# Editing a minibinder against an archaeal SCP2 protein

Let's begin with the surface the binder covered: a mostly helical patch on an archaeal SCP2 domain-containing protein, where methionines, isoleucines and a tyrosine lay among charged side chains. Our 87-residue minibinder met it with two helices.

The target: MTMEAKIQELIDKCNNKMAENEEMRKEVESLKKVFNFDLDTEKYSMKLENAKIGDFKPEFAEDADVVVTTTPEYFEQLLSGDLRPMRAYITKKITIKGKIQDLMFLKKFF

The starting binder: SRETRDQFREAEGELSVIVFRLFRARKRAGKKDRKEINKALLDLEDLDNEMREAVASSAEDAEPRFQRLRREFLREVRRTRRLLRRL

In silico complex, binder last:
């Protein structure tokens, strides 16, 4: 399974949970954030808007609010939960342009 | 329970505010203070994840475990507030 396919599956699971949980949706429905993930050999972007993660594609968005730079290996660990965002940031396994709080917020829903 | 979920939501709000303050302080901090701030951030992240796991759990001991973690979280928030006043 490709990295893109893995991410899409996680996005689908996250969106299904949000659709079924009104309280969760209300926590995030006012947020609008665009994320770029620069994994050196791979590129991804996605958008959090209206309590839903969408616009997922294997390219950068032009006006991202947050740019996360890391490796495919560390990114997989972030997705699996083996690596937590704060520890990754502090130990320099990821770098971030923008607010790390937005990445932490995004990760809560995966 | 609904009470547990409400308490967790409240804790998430407190966490969001204090993490923001810690990052602002971190940008200006020298080496020693940055180390203290990093420890606070990591401790808070660990407690947040443990509380989230407890809230999502159907295990018999999940509720008492959440309440213990929440008390520990609030102690860490107080310790962090004292750190931030000093900085």
């Amino acid at each position: 399974m490709t990295m893109e396919a893995k991410i899409q599956e996680l996005i689908d699971k996250c969106n299904n949970k949000m659709a079924e949980n009104e309280e969760m949706r209300k926590e995030v429905e006012s947020l609008k954030k665009v994320f770029n993930f620069d994994l050196d050999t791979e590129k991804y972007s996605m958008k959090l808007e209206n309590a839903k993660i969408g616009d997922f594609k294997p390219e950068f968005a032009e006006d991202a609010d947050v740019v996360v730079t890391t490796t495919p290996e560390y990114f997989e660990q972030l997705l699996s939960g083996d690596l937590r965002p704060m520890r990754a940031y502090i130990t320099k396994k990821i770098t971030i342009k923008g607010k790390i709080q937005d990445l932490m917020f995004l990760k809560k829903f995966f | 329970s609904r009470e547990t979920r409400d308490q967790f939501r409240e804790a998430e709000g407190e966490l969001s505010v204090i993490v923001f303050r810690l990052f602002r302080a971190r940008k200006r901090a020298g080496k020693k203070d940055r180390k203290e701030i990093n420890k606070a951030l990591l401790d808070l992240e660990d407690l947040d994840n443990e509380m989230r796991e407890a809230v999502a759990s159907s295990a018999e001991d999940a509720e008492p475990r959440f309440q213990r973690l929440r008390r520990e979280f609030l102690r860490e928030v107080r310790r962090t507030r004292r750190l931030l006043r000093r900085l």

Every structure and binding effect here was computed, not measured. Each round edited the current lead, the best design up to that point.

## Round 1: asparagine 38 to serine

Serine was predicted to stabilize the complex and was carried forward. Like asparagine, it rested on target Ile90 from the binder's second helix, while binder Phe23 lost touch with target Met86. These contacts didn't explain the gain.

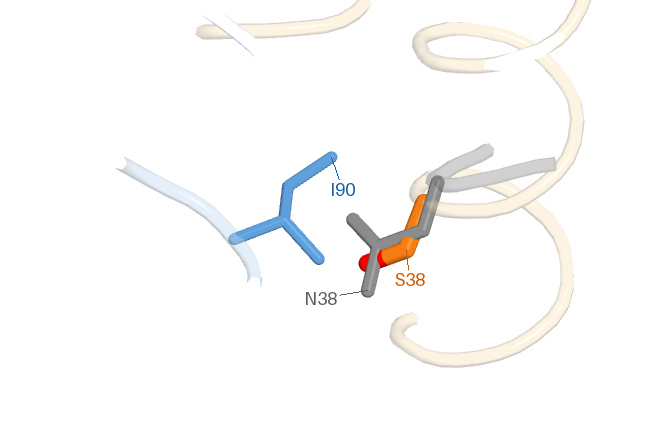
Asparagine 38 (gray) to serine (orange), with target Ile90 (blue). In every panel, a dashed line is a polar contact in that particular model; the text counts only contacts that most of the models share.

## Round 2: phenylalanine 20 to methionine, phenylalanine 23 to tyrosine, serine 38 to isoleucine

Computed binding went down sharply, leaving no reliable pose. Binder Phe20 had touched target Gln101, Phe23 target Tyr89 and Ile100, and Ser38 target Ile90. A buried hydroxyl or extra bulk may have interfered, but we couldn't single out an edit.

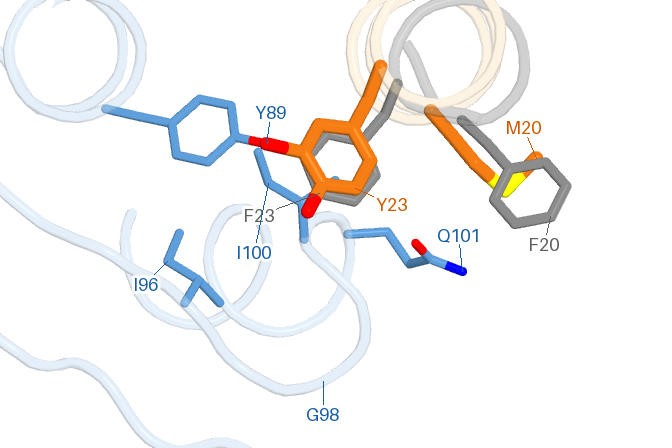
Phenylalanine 23 to tyrosine and phenylalanine 20 to methionine, with target Tyr89, Ile100 and Gln101.

## Round 3: glutamate 12 to glutamine, serine 38 to tyrosine, aspartate 46 to serine

This was a far poorer predicted binder, and its placement was uncertain. Binder Glu12 had paired with target Lys108, and Asp46 with target Arg84 and Arg87. Losing those salt bridges, or crowding target Ile90 with tyrosine, could have been responsible.

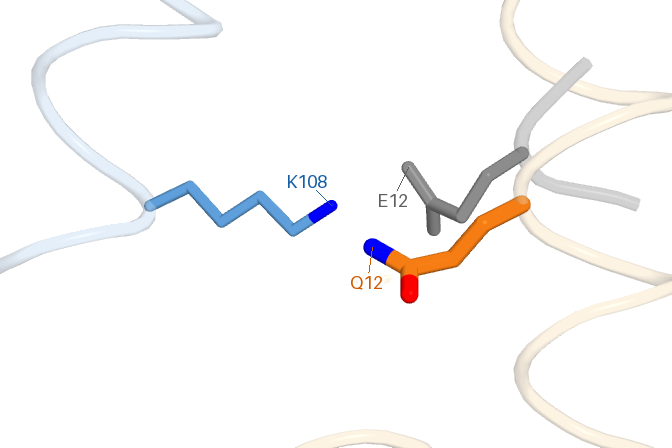
Glutamate 12 to glutamine, with target Lys108.

## Round 4: phenylalanine 23 to leucine

Leucine was expected to help, and it joined the current lead. On the first helix, phenylalanine had lain against target Tyr89 and Ile100; leucine met target Met86, Ile100 and Gln101. Perhaps a smaller, branched hydrocarbon fitted this greasy patch more comfortably.

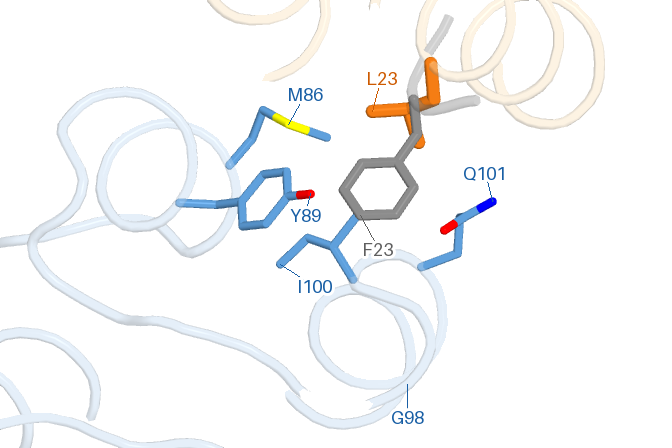
Phenylalanine 23 to leucine, with target Met86, Tyr89, Ile100 and Gln101.

## Round 5: valine 19 to isoleucine, phenylalanine 20 to alanine, arginine 52 to glutamate

Computed binding held about level, so the current lead stood. Valine had grazed target Met86, whereas isoleucine nestled against Met86, Gln101 and Met104. Position 20 still skimmed target Gln101, and Glu52 turned a like-charge encounter with target Lys108 into a salt bridge. But binder Leu23 lost target Ile100 and Gln101, possibly offsetting those gains.

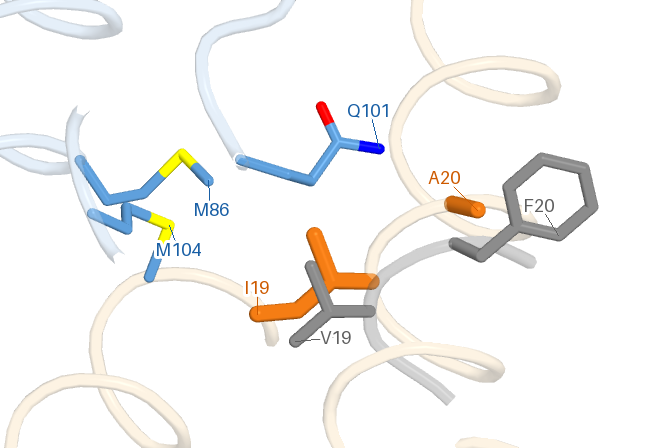
Valine 19 to isoleucine and phenylalanine 20 to alanine, with target Met86, Gln101 and Met104.

## Round 6: asparagine 49 to glutamate

This edit was predicted to destabilize the complex. Both side chains leaned on target Arg84 from the second helix. You might have expected a salt bridge, but none appeared, and the loss went unexplained.

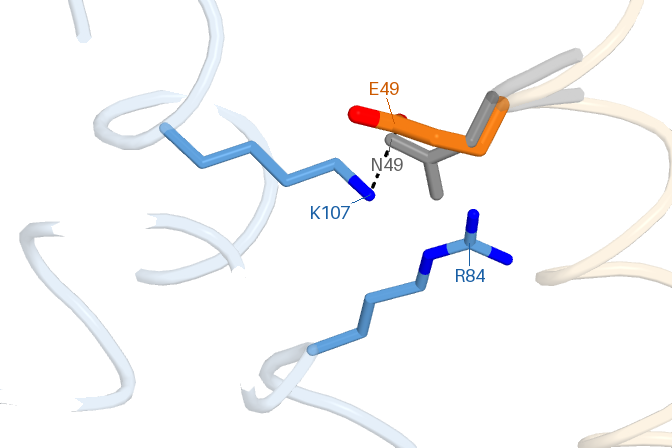
Asparagine 49 to glutamate, with target Arg84 and Lys107.

## Round 7: arginine 9 to leucine

Leucine left predicted binding essentially unchanged and wasn't kept. The first helix traded a salt bridge with target Glu23 for a glancing contact with target Glu27, suggesting that the bridge contributed little.

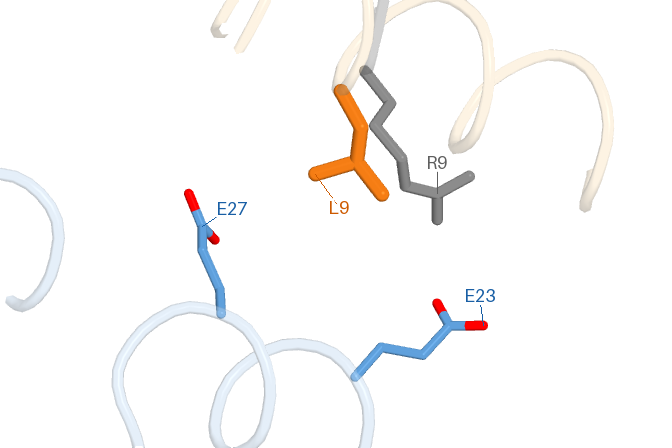
Arginine 9 to leucine, with target Glu23 and Glu27.

## Round 8: glutamate 45 to asparagine, aspartate 48 to glutamate, glutamate 53 to arginine

These second-helix edits made a better predicted binder, which became the current lead. Binder Glu45 had touched target Arg84 and Met86 and hydrogen-bonded to the backbone of Met86 and Arg87. Asparagine kept the Met86 packing and hydrogen-bonded to target Lys107. Binder Glu48, one carbon longer than the unengaged aspartate, formed a salt bridge with that same lysine. Position 53 had no lasting partner either way.

The binder also shifted, gaining contacts from its first helix to target Tyr89, Ile100 and Met104, while its Glu12 released target Lys108. Engaging Lys107 plausibly favored this arrangement.

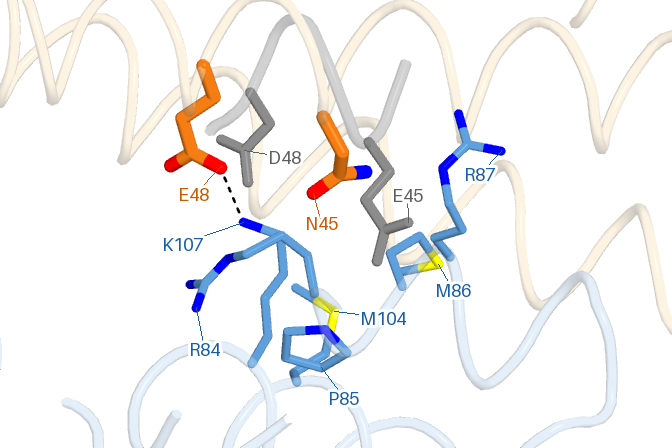
Glutamate 45 to asparagine and aspartate 48 to glutamate, with target Arg84, Met86, Arg87 and Lys107.

## Round 9: leucine 23 to glutamine, arginine 24 to glutamate, arginine 52 to glutamine

The trio was expected to hurt badly, and no dependable pose emerged. Binder Leu23 had sat among target Met86, Tyr89, Ile100 and Leu103, Arg24 against target Ile100, and Arg52 near target Arg84 and Lys107. A polar amide in that hydrophobic cluster was a likely culprit, though never tested alone.

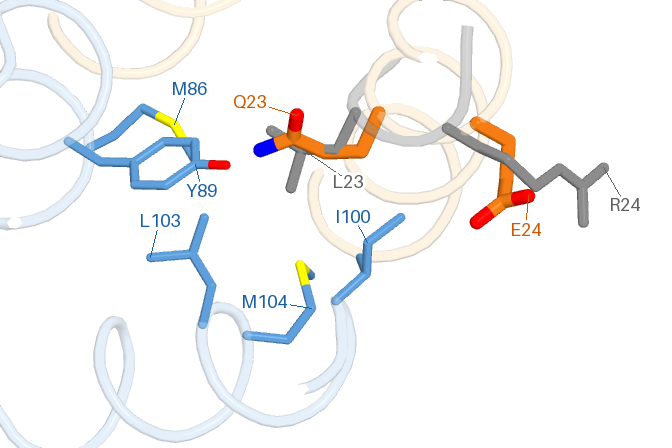
Leucine 23 to glutamine and arginine 24 to glutamate, overlaid on the earlier pose, with target Met86, Tyr89, Ile100 and Leu103.

## Round 10: leucine 23 to phenylalanine

With phenylalanine back, computed binding went down. The ring kept leucine's partners and added target Ile90, but binder Arg24 and Lys27 came off target Ile100. Its bulk may have cost its neighbors their fit.

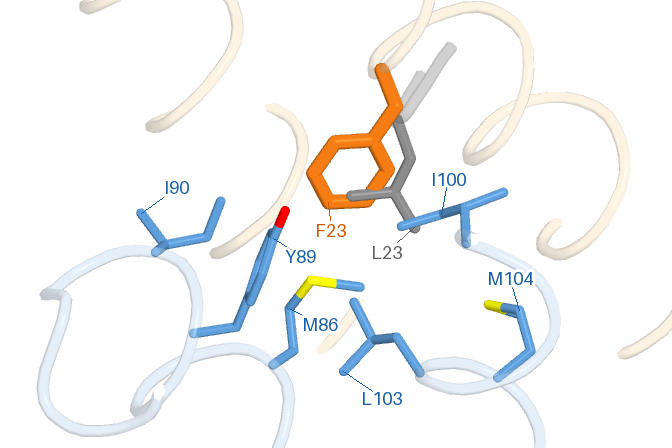
Leucine 23 to phenylalanine, with target Met86, Tyr89, Ile90, Ile100 and Leu103.

## Round 11: lysine 27 to leucine

The swap was predicted to be about neutral and wasn't adopted. Either residue reached target Ile100 from the first helix, so lysine's hydrocarbon stem apparently sufficed.

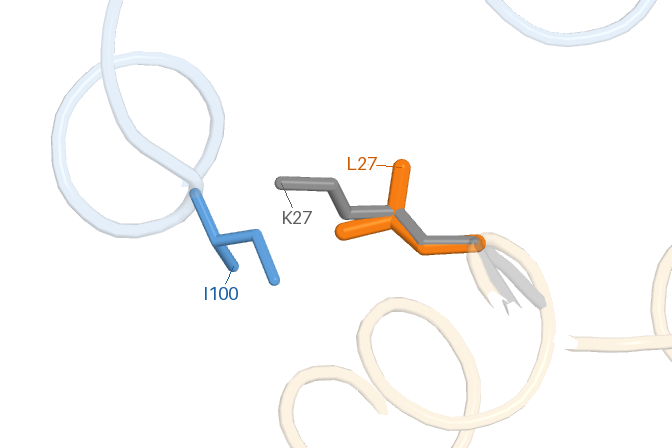
Lysine 27 to leucine, with target Ile100.

## Round 12: glutamate 48 to leucine

Leucine here was predicted to destabilize the complex severely. The salt bridge to target Lys107 vanished, and leucine found no stable partner. The binder moved, its Val19, Phe20 and Leu23 leaving target Met104, Ile100 and Met86, respectively. That bridge seemed to anchor the wider interface.

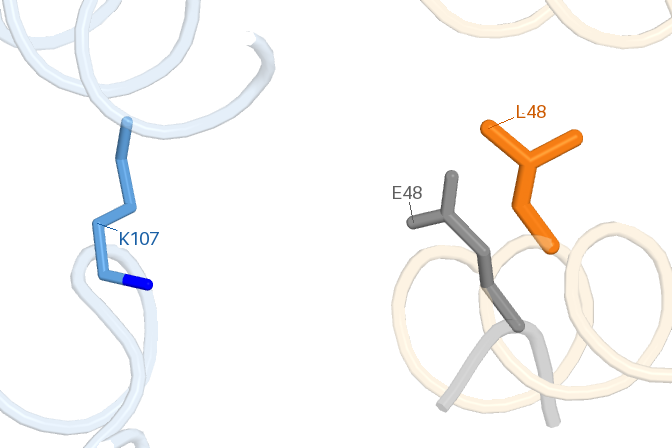
Glutamate 48 to leucine, with target Lys107.

## Round 13: asparagine 45 to glutamate

This reversal gave a much poorer predicted binder. Glutamate regained its backbone hydrogen bonds to target Met86 and Arg87 but lacked asparagine's bond to Lys107. Binder Phe20 lost target Ile100, and Leu23 lost target Tyr89 and Leu103, so asparagine probably supported the first helix's packing.

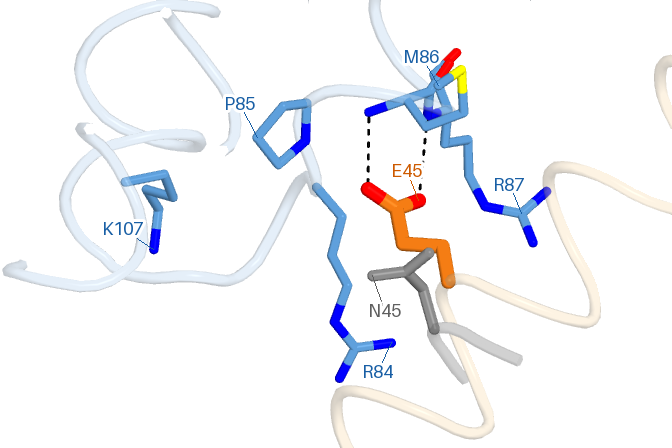
Asparagine 45 to glutamate, with target Arg84, Met86, Arg87 and Lys107.

## Round 14: asparagine 45 to glutamate, arginine 52 to methionine, arginine 53 to glutamate

Together, these were expected to hurt. Position 45 again traded target Lys107 for the backbone, and the binder shifted, shedding first-helix contacts. Binder Met52 lay against target Lys108, and Glu53 brushed target Arg84. Removing positive charge near target Arg84 and Lys107 may have softened the loss seen with Glu45 alone.

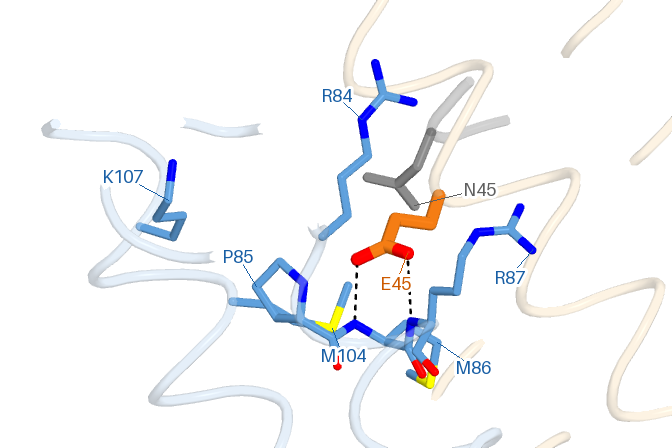
Asparagine 45 to glutamate, with target Arg84, Met86, Arg87, Met104 and Lys107.

## Round 15: asparagine 45 to proline

Computed binding fell with proline. It touched target Met86 and Met104, but its side chain couldn't hydrogen-bond to Lys107, and first-helix contacts loosened. Proline may also have strained the second helix.

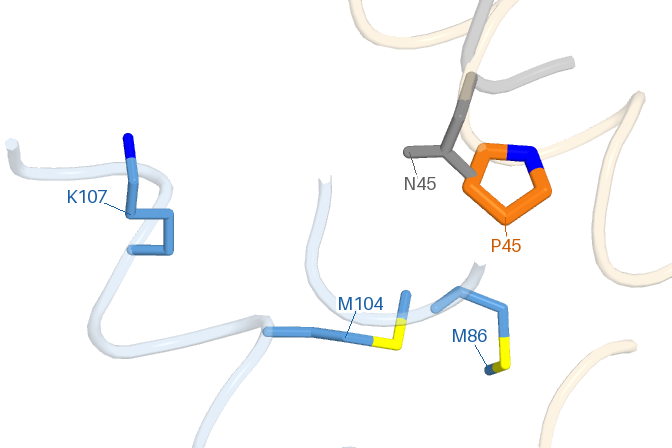
Asparagine 45 to proline, with target Met86, Met104 and Lys107.

## Round 16: serine 38 to glutamate, asparagine 45 to arginine, glutamate 48 to lysine

These edits were predicted to destabilize the complex greatly, with no trustworthy placement. Binder Ser38 had only grazed target Ile90, but Asn45 and Glu48 had both held target Lys107. Positive charges there presumably repelled it, though the effects weren't separated.

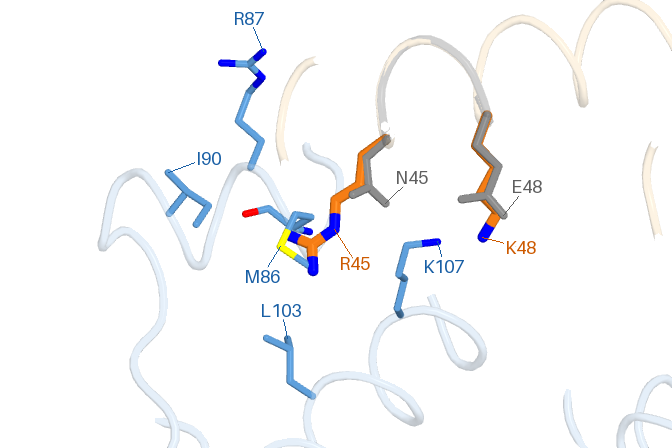
Asparagine 45 to arginine and glutamate 48 to lysine, overlaid on the earlier pose, with target Met86, Arg87 and Lys107.

## Round 17: arginine 24 to isoleucine

Computed binding scarcely moved, and arginine stayed. Both side chains contacted target Ile100, although binder Leu23 lost target Tyr89 in the variant. As at position 27, a greasier residue brought no evident benefit.

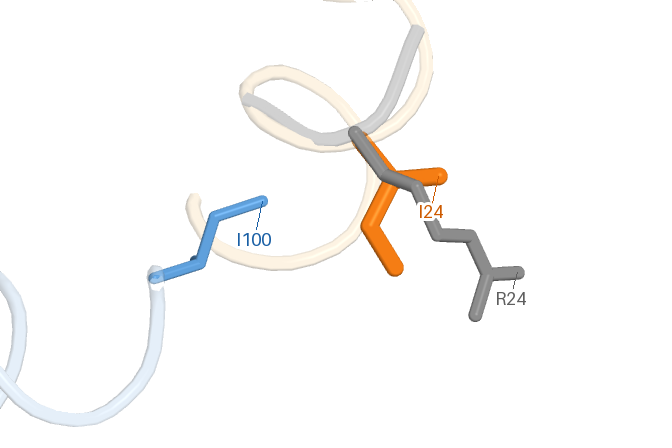
Arginine 24 to isoleucine, with target Ile100.

## The edits carried forward

The best design came from round 8 and was a far better predicted binder than the start. It carried phenylalanine 23 to leucine, asparagine 38 to serine, glutamate 45 to asparagine, aspartate 48 to glutamate and glutamate 53 to arginine.

Its sequence: SRETRDQFREAEGELSVIVFRLLRARKRAGKKDRKEISKALLDLNDLENEMRRAVASSAEDAEPRFQRLRREFLREVRRTRRLLRRL

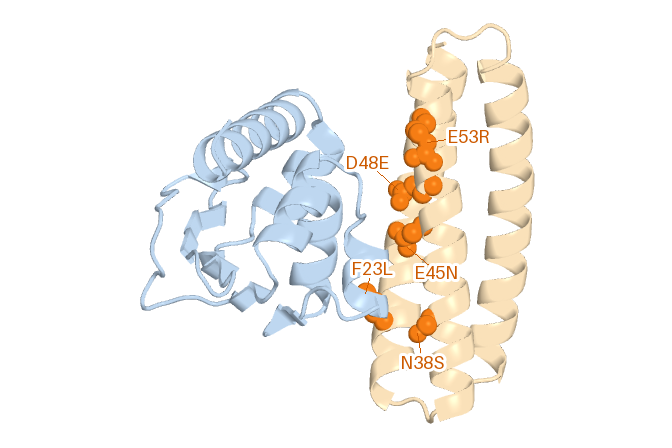
The final complex, with the target pale blue, the binder pale orange and the changed side chains as orange spheres.

So what did this target want? The predictions favored leucine over phenylalanine at binder position 23, seated among target Met86, Tyr89, Ile100 and Leu103, with binder Val19 and Phe20 packing alongside. On the second helix, they favored a neutral amide at 45 and glutamate at 48, both engaging target Lys107, and a small serine at 38. Binder Leu41 and Leu42 covered target Met86 and Ile90, and binder Asp46 paired with target Arg87, though none was tested alone.

Extra hydrophobicity at binder positions 9, 24 or 27 offered no predicted gain. The predictions argued against glutamate at 45 or 49, proline at 45 and losing the acid at 48, and, from combined edits only, against polar groups at 23 or positive charges facing target Lys107.